Mutating a nanobody against a Uma2 family endonuclease

The target was a Uma2 family endonuclease from Chryseolinea soli, possibly a single domain of the full protein.

Target sequence: MLLPDLMVIAKANRTIIKEDAIHGRPDMIIEIFSPRESFHEARKRVLYQRFQIPEYHMVSPKTKETVSFILKDGKYTMSAYAHGKLHSAFLGNHTFEF

Starting nanobody (VHH) sequence: EVQLVESGGGQVETGGSLRLSCQASGSIDSIILMAWFRQRPGKEREFVATIWLGSGSATYGSSVKGRFTISRDNAKSTVYLQMNSLKPEDTAVYYCYAFLVDDESWGQGTQVTVSS

Modelled complex:
């Protein structure tokens, strides 16, 4: 079982947060991407797509590359590719700079 | 789907140089980054270098940093690994890897042998 580096759960969806685990799907996942572990990251993306996580971001802190995916018809589509920025529709179309 | 074909492997003396090529074909627009991994005799497959095809940003494994350079030619759908100052411990099968929007792909590998 894979654990994401960061989960974001909307306040309206907080009922999936239980004392022992998350019982449901988060609204967004952010993974810290390491190029040396890129094949593990490919496996994680397949899993997150299978669970239908609406928004998924890969962030490489070293290169500042960010790749963002949204579900479209049950499959991830790349919604953004950015450098030093992360854009999230789920978080009110806000762009985070780093 | 994407196919990857490596070339440029071979035998070289310590201190020598080789240049590996990896040509991608198929659904190449789906490739986000490409990488080189290697498997030394009796060892697990290990990371060598990666390059983001959009920006050209590269990252290297600590054992090859300063000696190896990854580069791209997007017009030819090809990624290169320039290997300089080769050492016997660089002897390995070198694999090309592609990270796609919805999948991944591996090449079949090319042997590099560095003799003392």
């Amino acid at each position: 079982m894979l654990l994401p580096d960061l989960m974001v759960i909307a306040k309206a969806n907080r009922t999936i947060i239980k004392e022992d685990a998350i019982h449901g799907r988060p609204d967004m996942i952010i993974e810290i991407f390491s190029p040396r572990e890129s094949f593990h990251e490919a496996r994680k993306r397949v899993l997150y797509q299978r669970f239908q996580i609406p928004e998924y971001h890969m962030v490489s802190p070293k290169t500042k590359e960010t790749v963002s995916f949204i579900l479209k018809d049950g499959k991830y589509t790349m919604s953004a590719y950015a450098h030093g920025k992360l854009h999230s529709a789920f978080l009110g179309n806000h762009t985070f700079e780093f | 789907e994407v196919q990857l074909v490596e070339s440029g492997g071979g035998q070289v003396e310590t201190g020598g140089s080789l240049r590996l090529s990896c040509q991608a074909s198929g659904s190449i627009d789906s490739i986000i980054l490409m990488a080189w991994f290697r498997q030394r005799p009796g060892k697990e497959r290990e990371f060598v270098a990666t390059i983001w095809l959009g920006s050209g940003s590269a990252t290297y494994g600590s054992s090859v940093k300063g000696r190896f350079t990854i580069s791209r030619d997007n017009a030819k759908s090809t990624v290169y690994l320039q290997m300089n100052s080769l050492k016997p411990e660089d002897t390995a099968v070198y694999y090309c890897y592609a990270f796609l929007v919805d999948d991944e792909s591996w090449g079949q590998g090319t042997q590099v042998t560095v003799s003392s």

The site comprised helical target residues S38, F39, E41, A42 and R45, strand residues M58, S60, E65, V67, F69, M78, Y81 and H83, and loop residues F33, P35, R36, K62 and T63. Both chains were numbered sequentially, without an antibody numbering scheme. All structures and binding effects here were computed, not observed in experiments. The starting nanobody, which could not be placed reliably on the target, served as the current lead at the outset.

Step 1 made L33I/L100Y, in CDR1 and CDR3 of the nanobody, where neither leucine had defined contacts. Predicted binding was essentially unchanged. The complex remained uncertain, so little could be learned about either position, and the mutations were dropped.

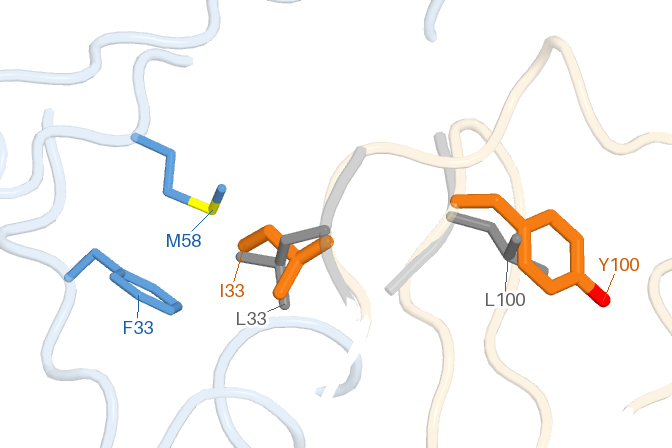
L33I/L100Y near target F33 and M58, with old side chains in gray, new ones in orange and target residues in blue. Throughout, dashed lines are the polar contacts of just the one model drawn; only those that persist from model to model count as bonds in the text.

Step 2 tried L33F alone, again replacing a CDR1 leucine with no known partner. Predicted binding was greatly improved, and this became the current lead. The nanobody now had a defined position, with its F33 resting against the target's F33 and S38. A broad, flat ring probably fitted beside the target's phenylalanine better than branched leucine or isoleucine.

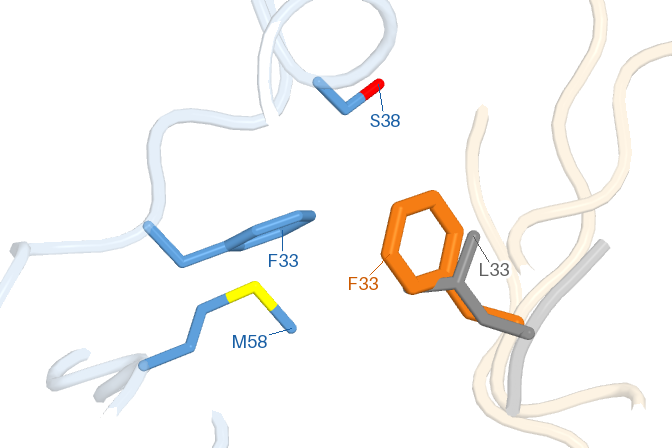
L33F with target F33, S38 and M58.

Step 3 combined G54M/V101R. In CDR2, G54 only grazed target Y81; in CDR3, V101 lay against target M78 and hydrogen-bonded through its backbone to target R45. The calculation favored the pair, and both were carried forward. M54 packed against Y81, while R101 kept the valine's contacts. Giving the tyrosine ring a flexible nonpolar neighbor was a plausible source of the gain, although neither mutation was tested alone.

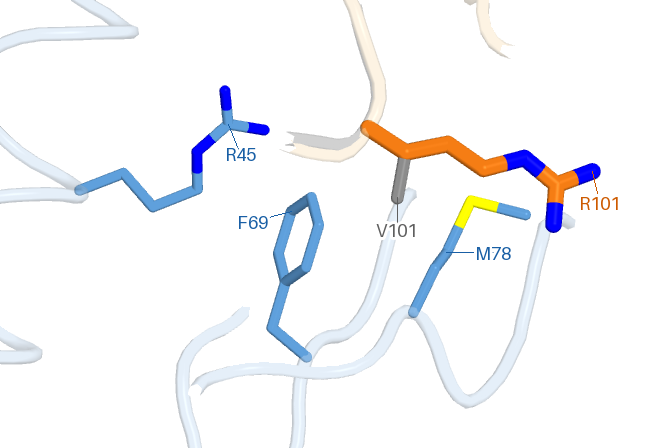
V101R with target R45, F69 and M78.

Step 4 introduced I32F/Y97M/F99R. I32 in CDR1 touched target V67, M78 and Y81, while in CDR3 Y97 touched target F39 and F99 lay across target E41, A42, R45 and M58. Predicted binding was sharply reduced, and the lead was kept. No reliable complex emerged. Arginine at 99 may have put positive charge too close to R45, but crowding at 32 or loss of the ring at 97 could also have contributed.

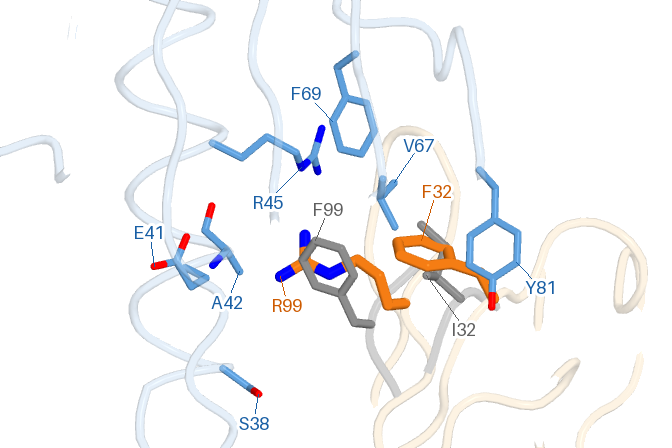
F99R and I32F with target S38, E41, A42, R45, V67, F69 and Y81.

Step 5 paired F99W/L100V in CDR3. F99 sat against the target helix and M58, and the backbone of L100 bonded to target R45. This variant was strongly disfavored by the calculation and was set aside. W99 kept the phenylalanine's partners and also reached target F69, and V100 kept the backbone bond, but nanobody T50 lost target P35. The larger ring may have shifted the nanobody, though these contacts hardly explained so large a decline.

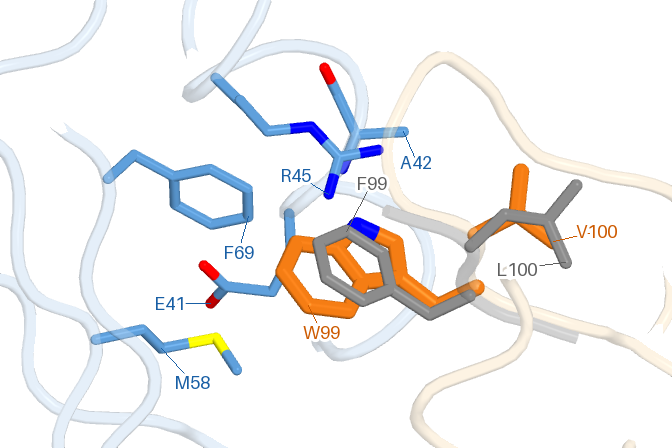
F99W/L100V with target E41, A42, R45, M58 and F69.

Step 6 made W52F/R101V/D103H. W52 in CDR2 spanned target F33, E65, V67 and Y81. The backbones of R101 and D103 bonded to target R45, and R101 also touched target M78. Predicted binding was greatly reduced, so the lead stood. F52 no longer reached V67 or Y81, V101 traded M78 for target F69, and nanobody I32 also lost M78. Both backbone bonds survived, and nanobody Y97 gained packing and a hydrogen bond with target S38. Thinner coverage of the strands was a likely cost, though it could not be assigned to one mutation.

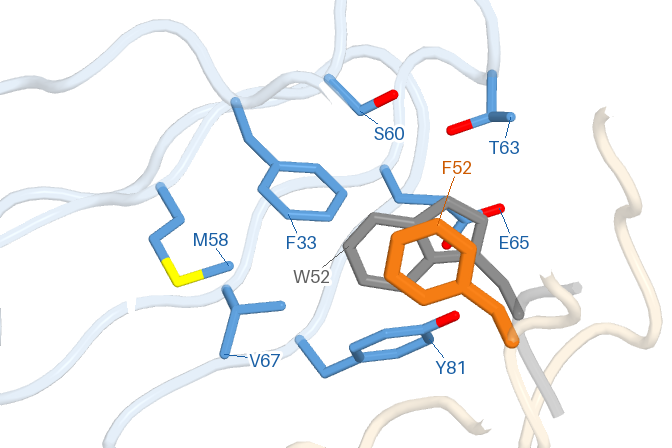
W52F with target F33, M58, S60, T63, E65, V67 and Y81.

Step 7 tested F33L/E104Y. Nanobody F33 touched target F33 and S38, and E104 in CDR3 touched target A42. The calculation strongly disfavored the pair, which was discarded. The nanobody no longer settled into a definite position. Since F33L undid step 2, losing that ring was probably enough, and the effect of Y104 remained unknown.

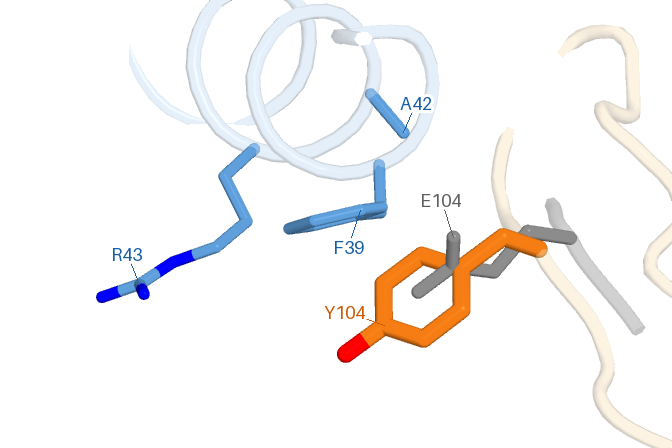
E104Y with target F39, A42 and R43.

Step 8 was the single mutation W52Y, at the tryptophan bridging target F33, E65, V67 and Y81. Predicted binding was severely reduced, and W52 was retained. The complex could not be modelled with confidence. Aromatic character alone was apparently insufficient, perhaps because a single ring could not cover the same surface as tryptophan's fused rings.

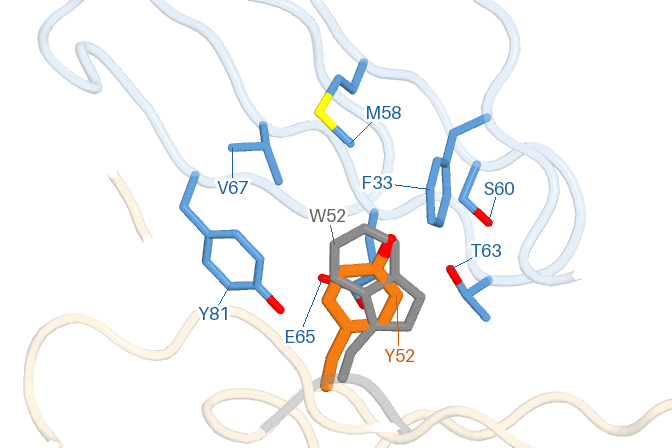
W52Y with target F33, M58, S60, T63, E65, V67 and Y81.

Step 9 brought in Y97F/R101M. Y97 leaned on target F39, while R101 touched target M78 and made its backbone bond to target R45. Predicted binding was reduced, and neither mutation was kept. All of those contacts persisted, and nanobody F33 even gained target M58, so the contacts did not account for the result. The lost hydroxyl or positive charge may have mattered in some other way.

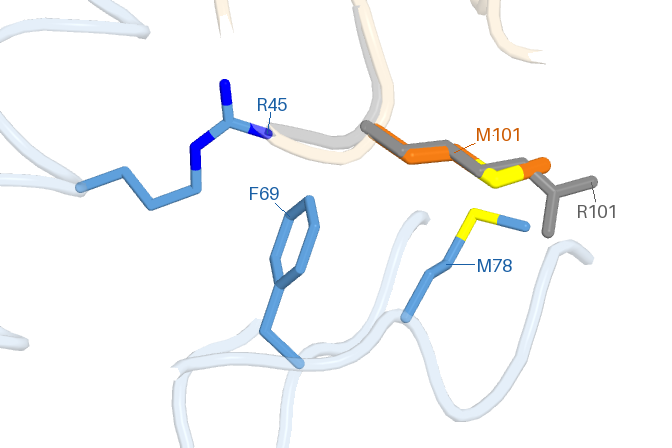
R101M with target R45, F69 and M78.

Step 10 returned to the CDR2 tryptophan, which lay over target F33 and the neighboring strands, with W52T. The mutation was heavily disfavored and the lead stayed in place. No dependable binding arrangement was found. Threonine was presumably far too short to fill the space, in keeping with the result for tyrosine.

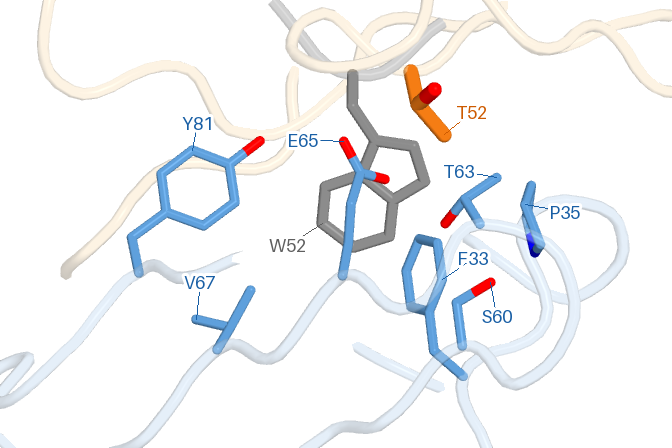
W52T with target F33, P35, S60, T63, E65, V67 and Y81.

Step 11 combined S55G/F99L/L100P. S55 in CDR2 hydrogen-bonded to target E65, F99 covered target E41, A42, R45 and M58, and the L100 backbone bonded to R45. Predicted binding was greatly reduced, and the variant was dropped. Its placement on the target was uncertain. Any of the changes could have been responsible: glycine removed a bonding hydroxyl, leucine removed a ring, and proline restricted the backbone beside R45.

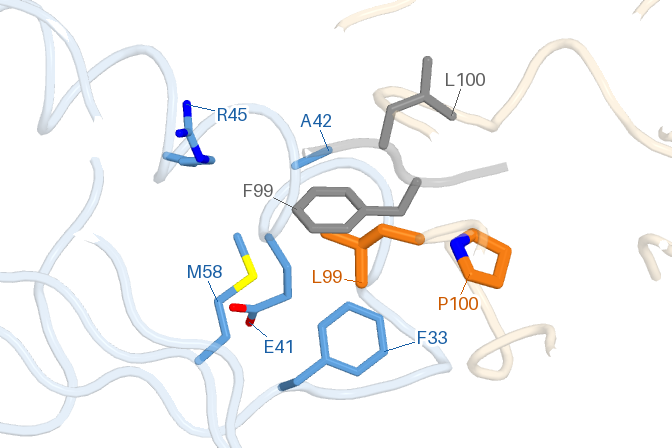
F99L and L100P with target F33, E41, A42, R45 and M58.

Step 12 made T50Q/S57R/F99Y. In CDR2, T50 touched target P35, and S57 touched target T63 and hydrogen-bonded to target E65. F99 lay against the target helix and M58. Predicted binding was improved, and the variant became the current lead. Q50 contacted target F33 instead of P35. R57 kept T63, formed a salt bridge with E65, and both packed against and hydrogen-bonded to target H83. Y99 preserved the ring's contacts and added a hydrogen bond to target R45. Nanobody W52 and T59 also gained target T63 and K62, respectively. Adding polar bonds while keeping the ring at 99 probably helped, but the mutations' shares could not be separated.

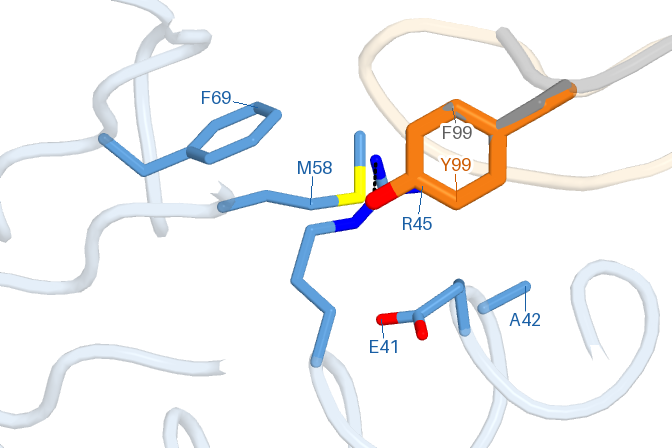
F99Y with target E41, A42, R45, M58 and F69.

Step 13 applied F33S to the CDR1 ring that touched target F33 and S38. The calculation disfavored it, and phenylalanine stayed. S33 made no persistent contact with the target, and nanobody T59 lost target K62. This again suggested that the ring supplied useful packing. The complex nevertheless stayed defined, unlike with leucine earlier, possibly because the contacts gained in step 12 helped hold it.

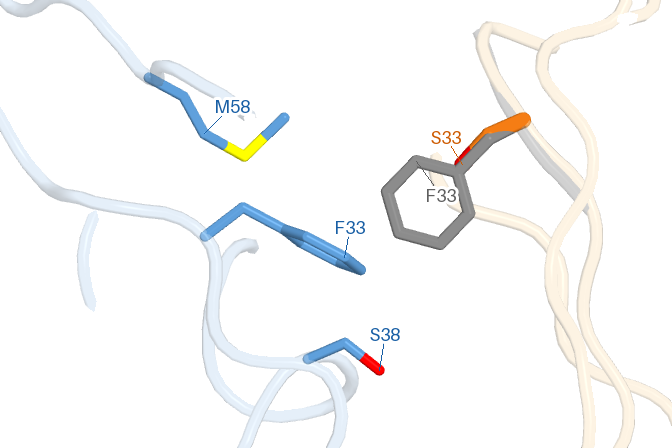
F33S with target F33, S38 and M58.

Step 14 tried W52R/Y97M. In the current lead, W52 touched target F33, M58, T63, E65 and V67 and hydrogen-bonded to T63, while Y97 touched target F39. Predicted binding was sharply reduced, and both were rejected. No trustworthy complex was obtained. Although arginine could in principle pair with E65, it probably could not replace a broad ring on this partly nonpolar surface. Y97M may have added to the loss.

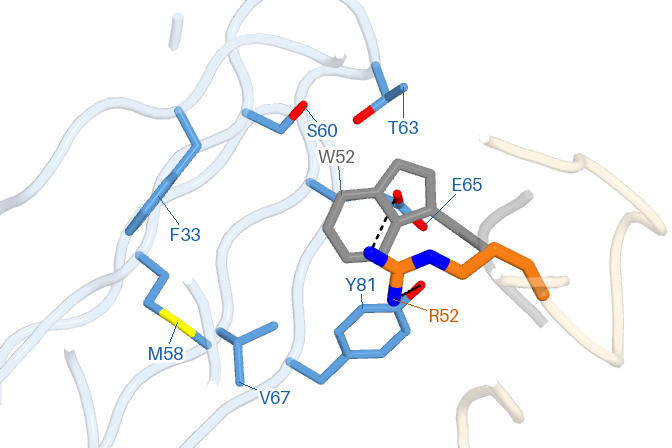
W52R with target F33, M58, S60, T63, E65, V67 and Y81.

Step 15 made L100T, at a CDR3 residue whose only contact was its backbone bond to target R45. Predicted binding was about the same, and the lead was kept. T100 retained that bond, while another backbone bond to R45 moved from nanobody D103 to D102. The side chain at 100 therefore seemed to matter little here. Because threonine resembles valine in shape, this hinted that F99W had been the costlier mutation in step 5.

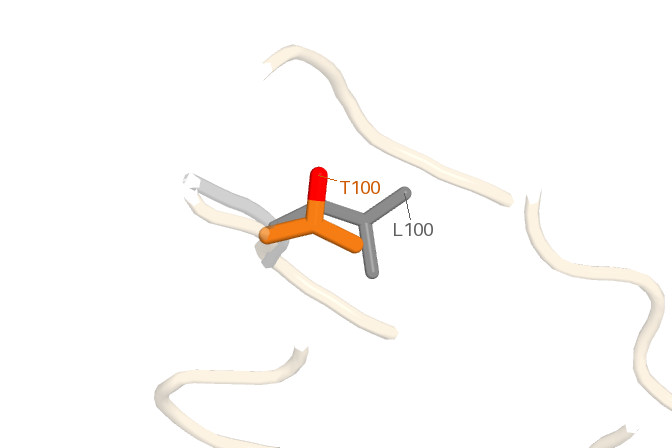
L100T, with no target residue close enough to be drawn.

Step 16 combined L100Q/R101M/E104L in CDR3. L100 and R101 bonded to target R45 through their backbones, R101 touched target M78, and E104 touched target A42. The calculation strongly disfavored the combination, and it was not adopted. Those contacts remained, with M101 adding target F69 and L104 adding target F39. Elsewhere, nanobody F33 lost target S38, Q50 moved from target F33 to P35, framework F37 moved from target F39 to R36, and Y97 gained a hydrogen bond to S38. The extra nonpolar contacts may have come at the price of shifting the rest of the interface.

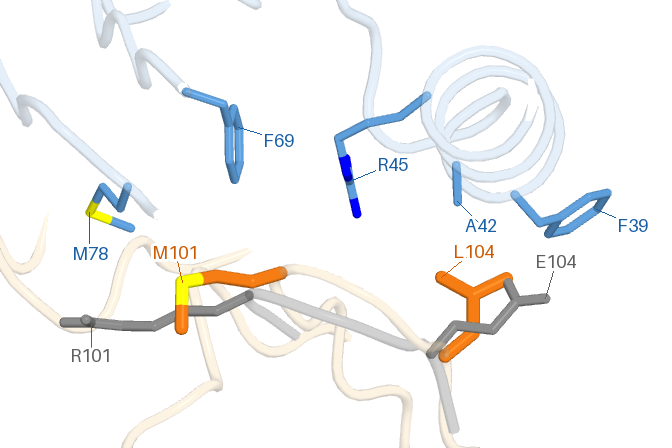
R101M and E104L with target F39, A42, R45, F69 and M78.

The best design overall was the lead from step 12, carrying L33F/T50Q/G54M/S57R/F99Y/V101R. Its predicted binding was greatly improved over the start, and its interface was modelled with confidence.

Final nanobody sequence: EVQLVESGGGQVETGGSLRLSCQASGSIDSIIFMAWFRQRPGKEREFVAQIWLMSGRATYGSSVKGRFTISRDNAKSTVYLQMNSLKPEDTAVYYCYAYLRDDESWGQGTQVTVSS

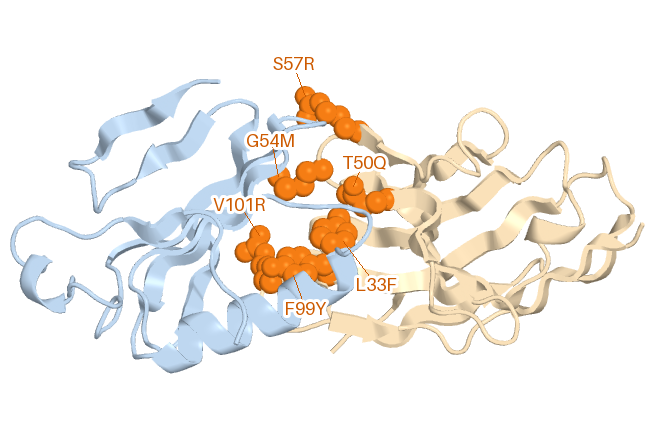
The whole final complex, with the target in pale blue, the nanobody in pale orange and side chains differing from the start as orange spheres.

For this target, the predictions favored aromatic side chains around the target's F33 and along its helix. The clearest preferences, each supported by single mutations, were phenylalanine at nanobody position 33 and tryptophan at 52. Position 99 was best served by a six-membered ring, with tyrosine also able to bond to target R45. Nanobody Y97 and framework F37 and W106 surrounded target F39, and framework F47 met target P35 and R36, although the framework was never varied.

On the target's strands, the favored design placed nonpolar I32 against V67 and M78, and M54 against Y81, while S55 and positively charged R57 engaged the acidic E65. The CDR3 backbone at 100, 101 and 103 bonded to target R45, and position 100 tolerated either leucine or threonine. Support for Q50, M54, R57, Y99 and R101 came only from combined mutations.

The predictions argued against replacing W52, even with another aromatic residue, and against removing the ring at 33. With less certainty, they disfavored tryptophan, leucine or arginine at 99, proline at 100, and replacing Y97, R101 or E104. Additional contacts alone did not ensure better predicted binding, particularly when existing ones were displaced.